# Mutating an antibody against an HTH cro/C1-type protein

Our target was an HTH cro/C1-type domain-containing protein from Pseudomonadota, possibly just one domain of it.

Target sequence: MAKPSTRTYSRYSRDAARLLGLMIRTARIERKLTVEELAERAGVSRGLVYRAEEGDMGCAIGAVFELANIVGVPLFTPDQALMTLHTANAEKTLSLMPRSVYHSKKVINDDF

Its site was largely helical and highly charged. Basic R25, R28, R46 and R51 shared the surface with acidic E36, E37, E54 and D56, and with the aromatic ring of Y50.

The binder was an antibody Fv. I'll prefix its heavy-chain residues with H: and its light-chain residues with L:, leaving target residues bare. Numbering is sequential along each chain rather than following an antibody scheme.

Starting antibody: VH: EVQLQESGPSLVKPSQTLSLTCSVTGDVDTIDEISWIRKFPGNKLEYMGYINTKSKAYYHPSLKSRISITRDTSKNQYYLQLNSVTTEDTATYYCASNNTGVWGAGTTVTVSS VL: DIVLTQSPATLSVTPGDSVSLSCRASQSVDDELHWYQQKSHESPRLLIKYANQLVSGIPSRFSGSGSGTDFTLSINSVETEDFGMYFCQQLIGSIYTFGGGTKLEIK

In silico complex, binder last:
Amino acid sequence: MAKPSTRTYSRYSRDAARLLGLMIRTARIERKLTVEELAERAGVSRGLVYRAEEGDMGCAIGAVFELANIVGVPLFTPDQALMTLHTANAEKTLSLMPRSVYHSKKVINDDF
Amino acid sequence: EVQLQESGPSLVKPSQTLSLTCSVTGDVDTIDEISWIRKFPGNKLEYMGYINTKSKAYYHPSLKSRISITRDTSKNQYYLQLNSVTTEDTATYYCASNNTGVWGAGTTVTVSS
Amino acid sequence: DIVLTQSPATLSVTPGDSVSLSCRASQSVDDELHWYQQKSHESPRLLIKYANQLVSGIPSRFSGSGSGTDFTLSINSVETEDFGMYFCQQLIGSIYTFGGGTKLEIK
Repeated sequence: MAKPSTRTYSRYSRDAARLLGLMIRTARIERKLTVEELAERAGVSRGLVYRAEEGDMGCAIGAVFELANIVGVPLFTPDQALMTLHTANAEKTLSLMPRSVYHSKKVINDDF
Repeated sequence: EVQLQESGPSLVKPSQTLSLTCSVTGDVDTIDEISWIRKFPGNKLEYMGYINTKSKAYYHPSLKSRISITRDTSKNQYYLQLNSVTTEDTATYYCASNNTGVWGAGTTVTVSS
Repeated sequence: DIVLTQSPATLSVTPGDSVSLSCRASQSVDDELHWYQQKSHESPRLLIKYANQLVSGIPSRFSGSGSGTDFTLSINSVETEDFGMYFCQQLIGSIYTFGGGTKLEIK
């Protein structure tokens, strides 16, 4: 499926992608990696690295996360152990919730 | 912002080496890759190759035996050499920055005896 | 090597007509395809990036579509300033090859 050509995003979302892209570019340059070397390590095209560093909202999230990880930009947490713990906690939270979202019974003034 | 300008001879004789320079000004630190592209008289475009910030170059297979792309980091200049030219190498030559999408104005080279 | 085949080679139209230009890749290039316009004696001008993203400053009558191997550049209501050459370029390979071009000319 082709990505939308003119999808609108909130300013906060655009700024988040832009910031992450700037962080990836900064870290790549500090590690003295070329765009081609980073692309090879991540298994992506050089064009995707350019897009991610520019904050292009159309990049696949997994590719952007892999680029960040390779150059040492932390995501959500700086620690793998905390990432694992937070993931397990989130799974536990979901296990205690309804399995899907469904319409509530009509709640207005059924009795009482 | 970055600007690119090609320079070199406008006329080269067959069997000689064509040598062109791309000069980069402005925000030169934004450059990751510089490409060379040429346009033939019939309005066909050919991507010739590029060079990265570690001075490693990659070339179109059809040109690989006679092309060289190099750079001088101290001068912010990039060079194209094309050996053993023929009249079929007559074209307008452009340099371009891959990551910024900026192209030079181009320089026309005629290969003629 | 990734070969891009553009069709038609020449398209003769009258201002006001709507047209579609085709670019077909020899293998998937995902959405990594750009469209350029080049008028005589000018540098190529980027119109559409990544298959369908209109570049800032380019008129909205231009649009791009497609993914994988089949791509289309559409011009809704051609204006006299739109005549010239149109090229597609793939950016997934190490060498960013161009298509052979389509000449848009006045009928």

Every structure and binding effect here was predicted by computation, not measured. Each mutant was built on, and compared with, the best design so far, which I'll call the reference.

## H:E33P

Let's talk about H:E33P. This CDR-H1 glutamate formed a salt bridge with R46 and a hydrogen bond with Y50, lying against both. The mutation was predicted to hurt binding badly, and we left it behind. The complex could not be modelled reliably. Proline removes the charge and constrains the backbone, and either could have been responsible.

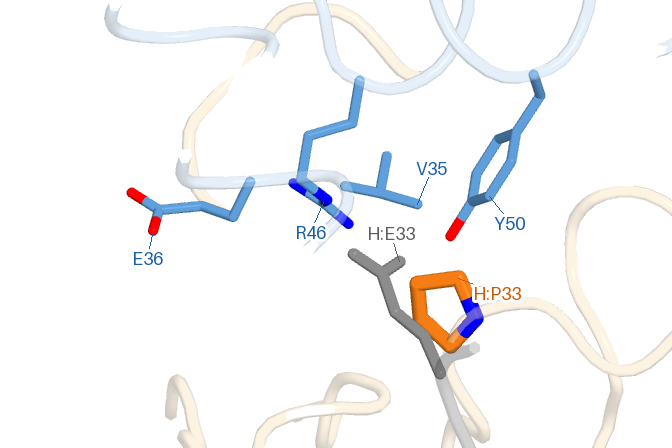
H:E33P laid onto the earlier pose near R46 and Y50, with the old side chain gray, the new one orange and target residues blue. The close-ups each come from a single predicted structure, whose polar contacts are dashed; the text follows the consensus of the predictions, so the two can differ.

## H:E33D, H:Y58S and L:Y96T

Here the same glutamate was shortened, along with two tyrosines: H:Y58, hydrogen-bonded to E36, and L:Y96, hydrogen-bonded to R46. For this mutant, predicted binding was far worse, so the reference stayed. No trustworthy arrangement emerged. The shorter side chains may have fallen short of their partners, but we couldn't single one out.

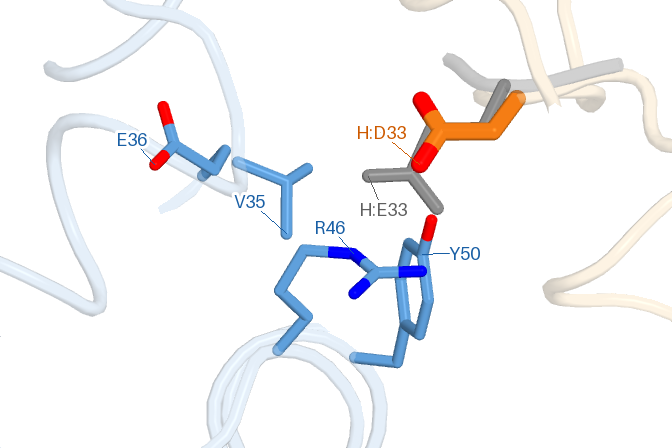
H:E33D laid onto the earlier pose near R46 and Y50.

## H:Y50Q, H:Y58P and L:Y50F

These three tyrosines touched R46, E36 and R51, respectively. Carrying the three mutations, the antibody was predicted to bind worse than the reference, which we kept. Its placement was uncertain, so contacts offered no explanation.

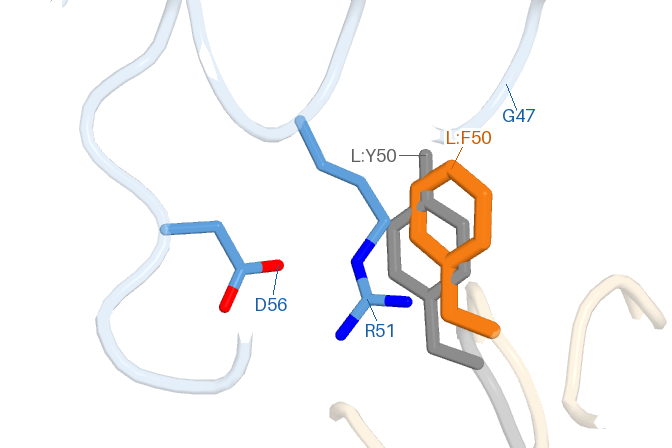
L:Y50F with G47, R51 and D56.

## H:Y58N

In CDR-H2, H:Y58 rested against E36 and hydrogen-bonded to it. With H:Y58N in place, the antibody appeared in the model to outbind the reference, and replaced it.

Asparagine kept the hydrogen bond. Elsewhere, salt bridges formed from H:K56 to E36 and from L:K49 to E54, while L:Y50 bonded to the G47 backbone. Removing the ring may have let the lysine approach E36.

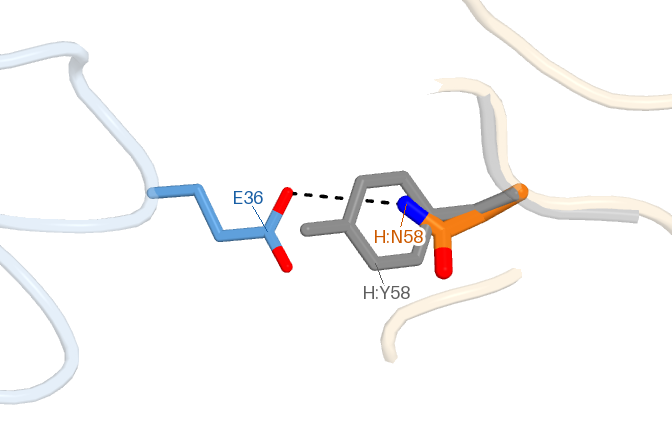
H:Y58N beside E36.

## H:N98D

Now consider H:N98D, at a CDR-H3 asparagine that leaned on Y50. It left predicted binding about the same and wasn't retained. The aspartate only grazed R46 and Y50, so its charge apparently found no useful partner.

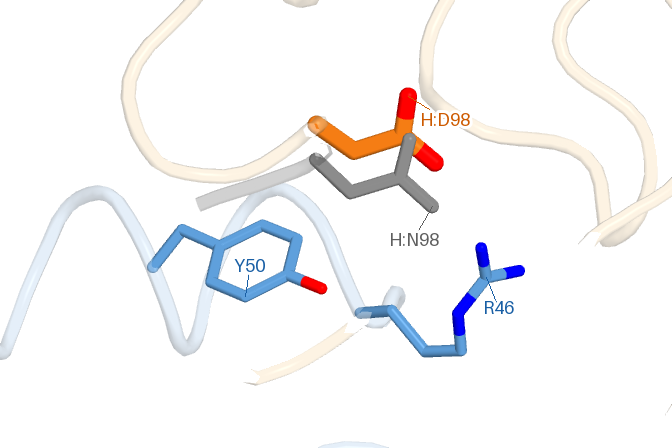
H:N98D near R46 and Y50.

## H:N99H and L:Y96W

H:N99 lay against Y50, while L:Y96, in CDR-L3, touched and hydrogen-bonded to R46. For this double mutant, computed binding was far better, and it became the reference.

Histidine contacted both R25 and Y50. Tryptophan gave up the hydrogen bond but spanned R46 and Y50. Broad rings suit flat arginine and tyrosine side chains, which probably helped, though the credit belonged to the pair.

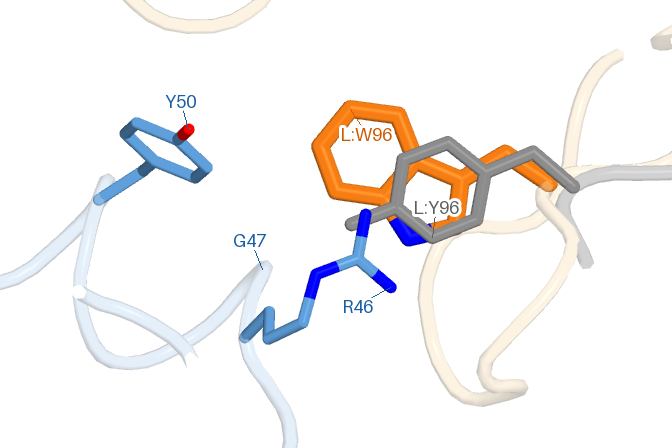
L:Y96W with R46, G47 and Y50.

## H:N52D, H:G101I and L:Y50W

H:N52 touched T34, H:G101 had no consistent partner, and L:Y50, in CDR-L2, sat against R51 and D56. Carrying these mutations, the antibody was predicted to bind better, and all three went forward.

Tryptophan covered G47, R51, E54 and D56 and hydrogen-bonded to E54, although the L:D31 bridge to R51 and the L:Q53 bond to D56 disappeared. The aspartate stayed on T34, close to like-charged E36, and isoleucine made no lasting contact. Tryptophan was the plausible contributor, but wasn't tested alone.

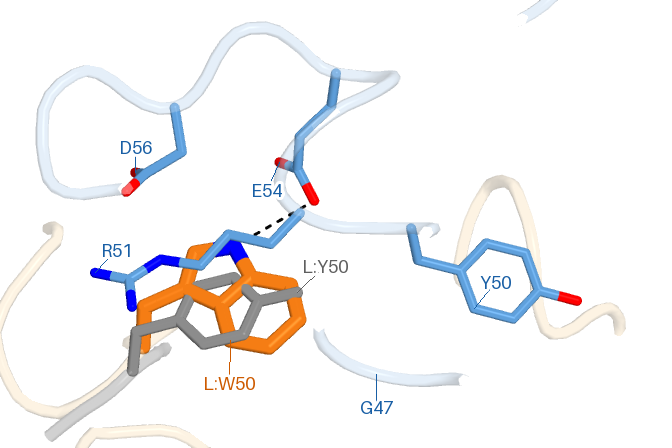
L:Y50W among G47, R51, E54 and D56.

## H:Y50F, H:T53I and L:D31I

H:Y50 now hydrogen-bonded to E36 and R46, while H:T53 and L:D31 merely brushed T34 and R51, respectively. With these mutations in place, the antibody roughly matched the reference in predicted binding, and we carried none forward.

Phenylalanine lost the hydrogen bonds but remained against R46. H:I53 stayed peripheral, L:I31 settled against R51, and H:H99 switched from R25 to E54. Gains and losses may have cancelled.

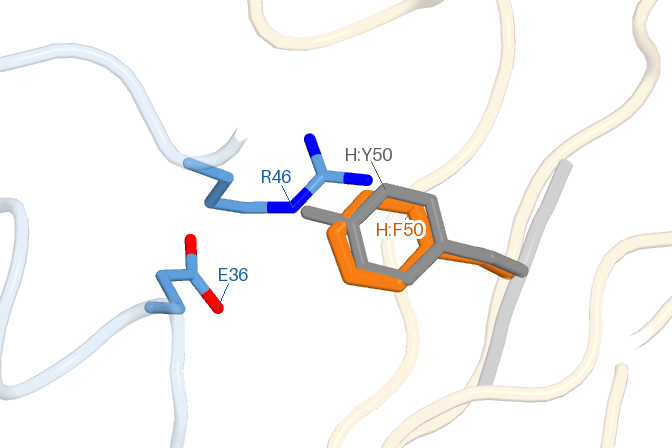
H:Y50F beside E36 and R46.

## L:E32H and L:W96N

Let's turn to L:E32H and L:W96N. The glutamate bonded to S45 and touched L48, while the tryptophan covered R46 and Y50. Together the mutations were predicted to hurt binding severely, and were dropped. No dependable complex emerged; losing the broad ring, the acid or both might explain that.

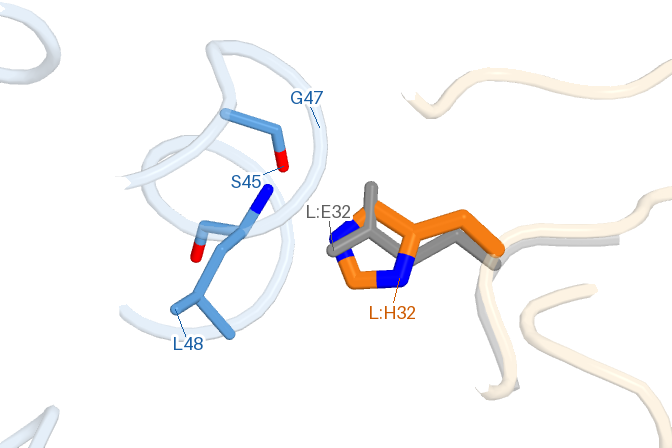
L:E32H laid onto the earlier pose near S45, G47 and L48.

## H:E33F and H:K56H

Both original residues made salt bridges, H:E33 with R46 and H:K56 with E36. For this mutant, modelled binding was worse, and the reference stood.

Phenylalanine touched V35 and R46 but lost the hydrogen bond to Y50, and histidine scarcely reached E37. Nonpolar contact apparently couldn't make up for the missing charge pairs.

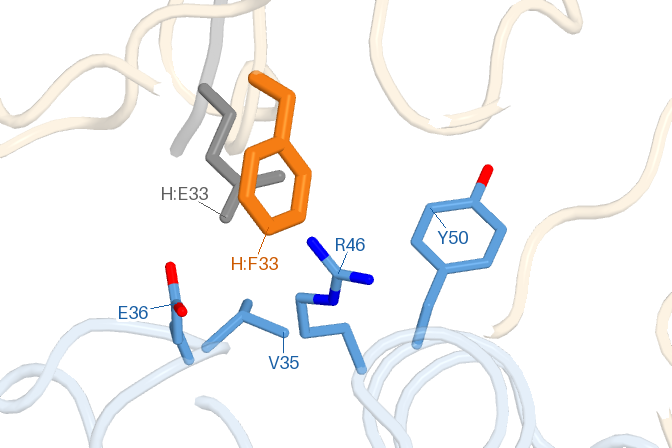
H:E33F among V35, E36, R46 and Y50.

## L:K49F and L:W96Q

The framework lysine L:K49 paired with E54, and L:W96 lay across R46 and Y50. Carrying both mutations, the antibody was expected to bind far worse, so neither was kept.

Phenylalanine only skimmed D56, and glutamine R46. L:W50 also let go of E54. The likely cost was losing aromatic cover and the hold on E54 together.

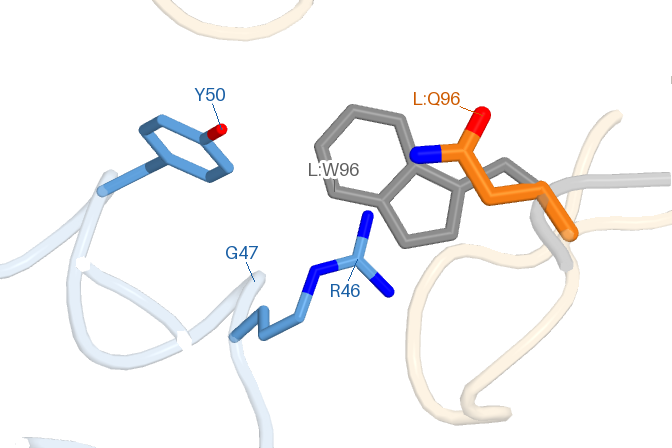
L:W96Q near R46, G47 and Y50.

## L:D31E

In CDR-L1, L:D31 hardly reached R51. With L:D31E in place, the antibody appeared to match the reference computationally, and wasn't adopted. The longer acid formed a salt bridge with R51, but L:W50 lost its packing against E54. A new salt bridge evidently didn't guarantee a net gain.

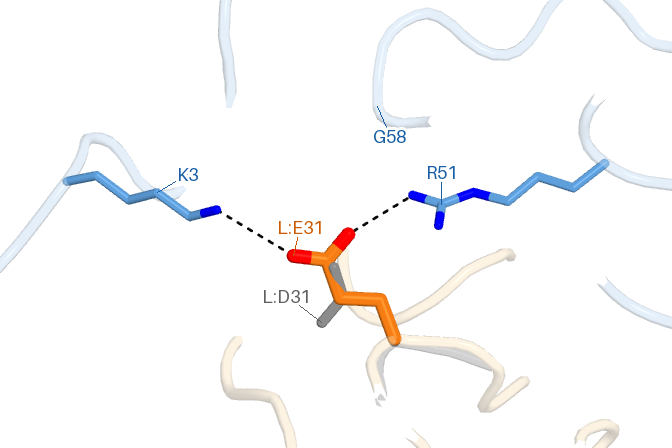
L:D31E with K3, R51 and G58.

## H:D52Y, H:T53V and H:K54Y

Next, three mutations in CDR-H2. H:D52 rested on T34, which H:T53 brushed, while H:K54 touched T34, bonded to the K32 backbone and paired with E37. The set was predicted to hurt binding greatly and was discarded.

H:Y52 contacted T34, E36 and R46, hydrogen-bonding to E36, but the other two residues found no stable partner. The H:K56 bridge to E36 also broke. Losing both lysines' salt bridges probably outweighed the new contacts.

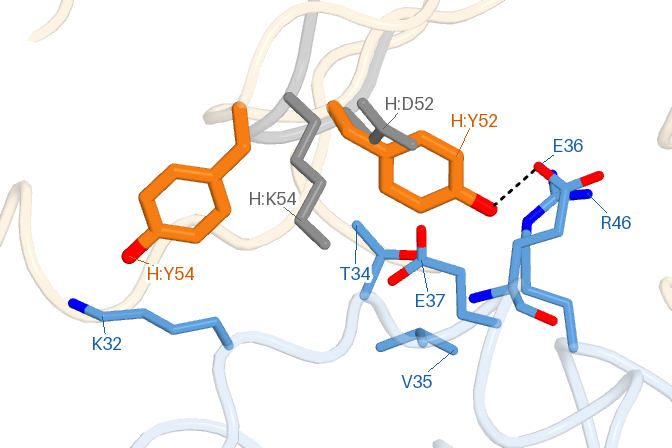
H:D52Y and H:K54Y near K32, T34, E36, E37 and R46.

## H:N98R

We returned to H:N98, still against Y50. For the H:N98R mutant, predicted binding was far worse, and we kept asparagine.

Arginine hydrogen-bonded to Y50, but the antibody shifted on the target, and H:D32 left V35 and Y50. Since aspartate had been tolerated, the trouble was probably extra length, positive charge near R46, or both.

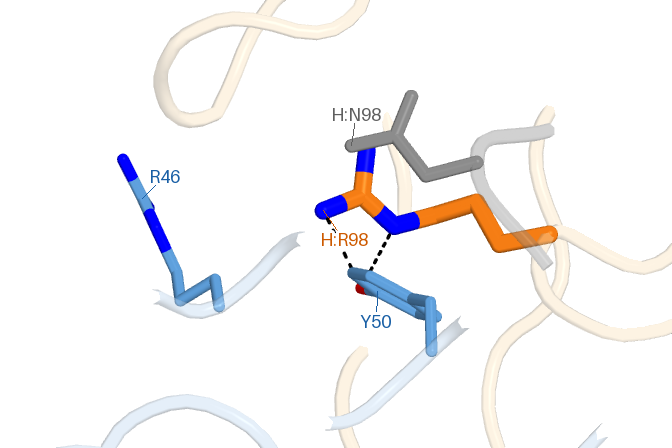
H:N98R near R46 and Y50.

## L:W50Y and L:W96Y

These mutations restored two starting tyrosines. L:W50 had stretched across G47, R51, E54 and D56, and L:W96 across R46 and Y50. Carrying both, the antibody was predicted to bind worse, so the tryptophans stayed.

L:Y50 touched only R51 and D56, and L:Y96 regained its bond to R46 but lost Y50. The L:K49 bridge to E54 vanished too. This supported the value of the larger rings, without separating them.

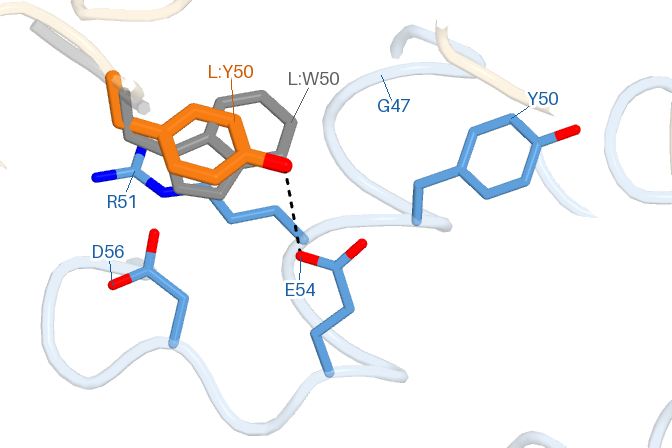
L:W50Y among G47, R51, E54 and D56.

## H:H99N, L:W50Y and L:W96Y

Here the same tryptophans, around R51 and R46, were reverted along with H:H99, which touched and hydrogen-bonded to R25. With all three mutations in place, the antibody underperformed the reference in the prediction and was set aside.

Asparagine contacted Y50 and bonded to E54, while L:Y50 held only R51 and L:Y96 only R46. Reduced coverage again seemed the likely cause, leaving histidine's own contribution unresolved.

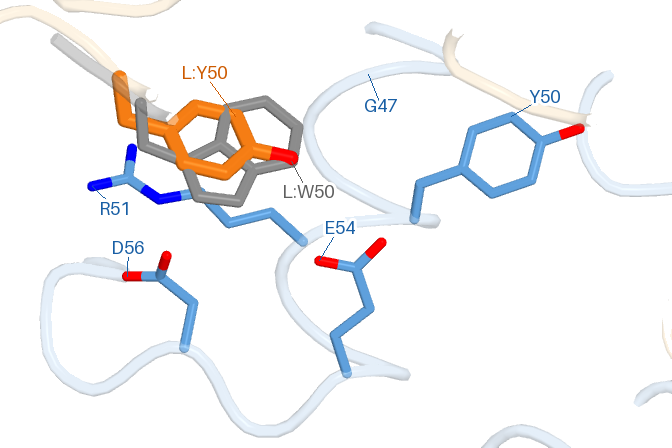
L:W50Y with G47, R51, E54 and D56 in the triple mutant.

## What the predictions favored

The best design carried H:N52D, H:Y58N, H:N99H, H:G101I, L:Y50W and L:Y96W. Its interface was modelled with confidence, and it was predicted to bind far better than the starting antibody.

Final antibody: VH: EVQLQESGPSLVKPSQTLSLTCSVTGDVDTIDEISWIRKFPGNKLEYMGYIDTKSKANYHPSLKSRISITRDTSKNQYYLQLNSVTTEDTATYYCASNHTIVWGAGTTVTVSS VL: DIVLTQSPATLSVTPGDSVSLSCRASQSVDDELHWYQQKSHESPRLLIKWANQLVSGIPSRFSGSGSGTDFTLSINSVETEDFGMYFCQQLIGSIWTFGGGTKLEIK

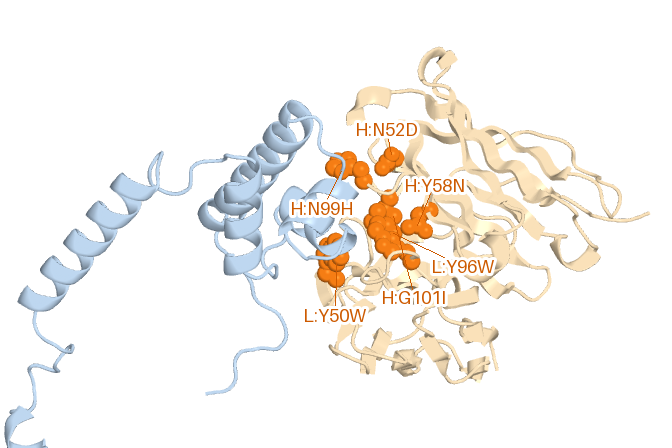
The final complex, with the target pale blue, the antibody pale orange and side chains differing from the start as orange spheres.

So what did this target want? The predictions favored broad aromatic surfaces: tryptophan at L:96 over R46 and Y50, and at L:50 over G47, R51, E54 and D56, accompanied by histidine at H:99 against R25.

Around those rings, they favored matched charges: glutamate at H:33 for R46, and lysines at H:54, H:56 and L:49 for E37, E36 and E54. H:D32, paired with R25 and R28, and L:E32, bonded to S45, also stayed, though neither was mutated alone. Asparagine was preferred to tyrosine at H:58, while L:31 seemed permissive.

They argued against proline at H:33 and arginine at H:98, and against combinations that put smaller polar residues at L:96 or traded the lysines' salt bridges for rings.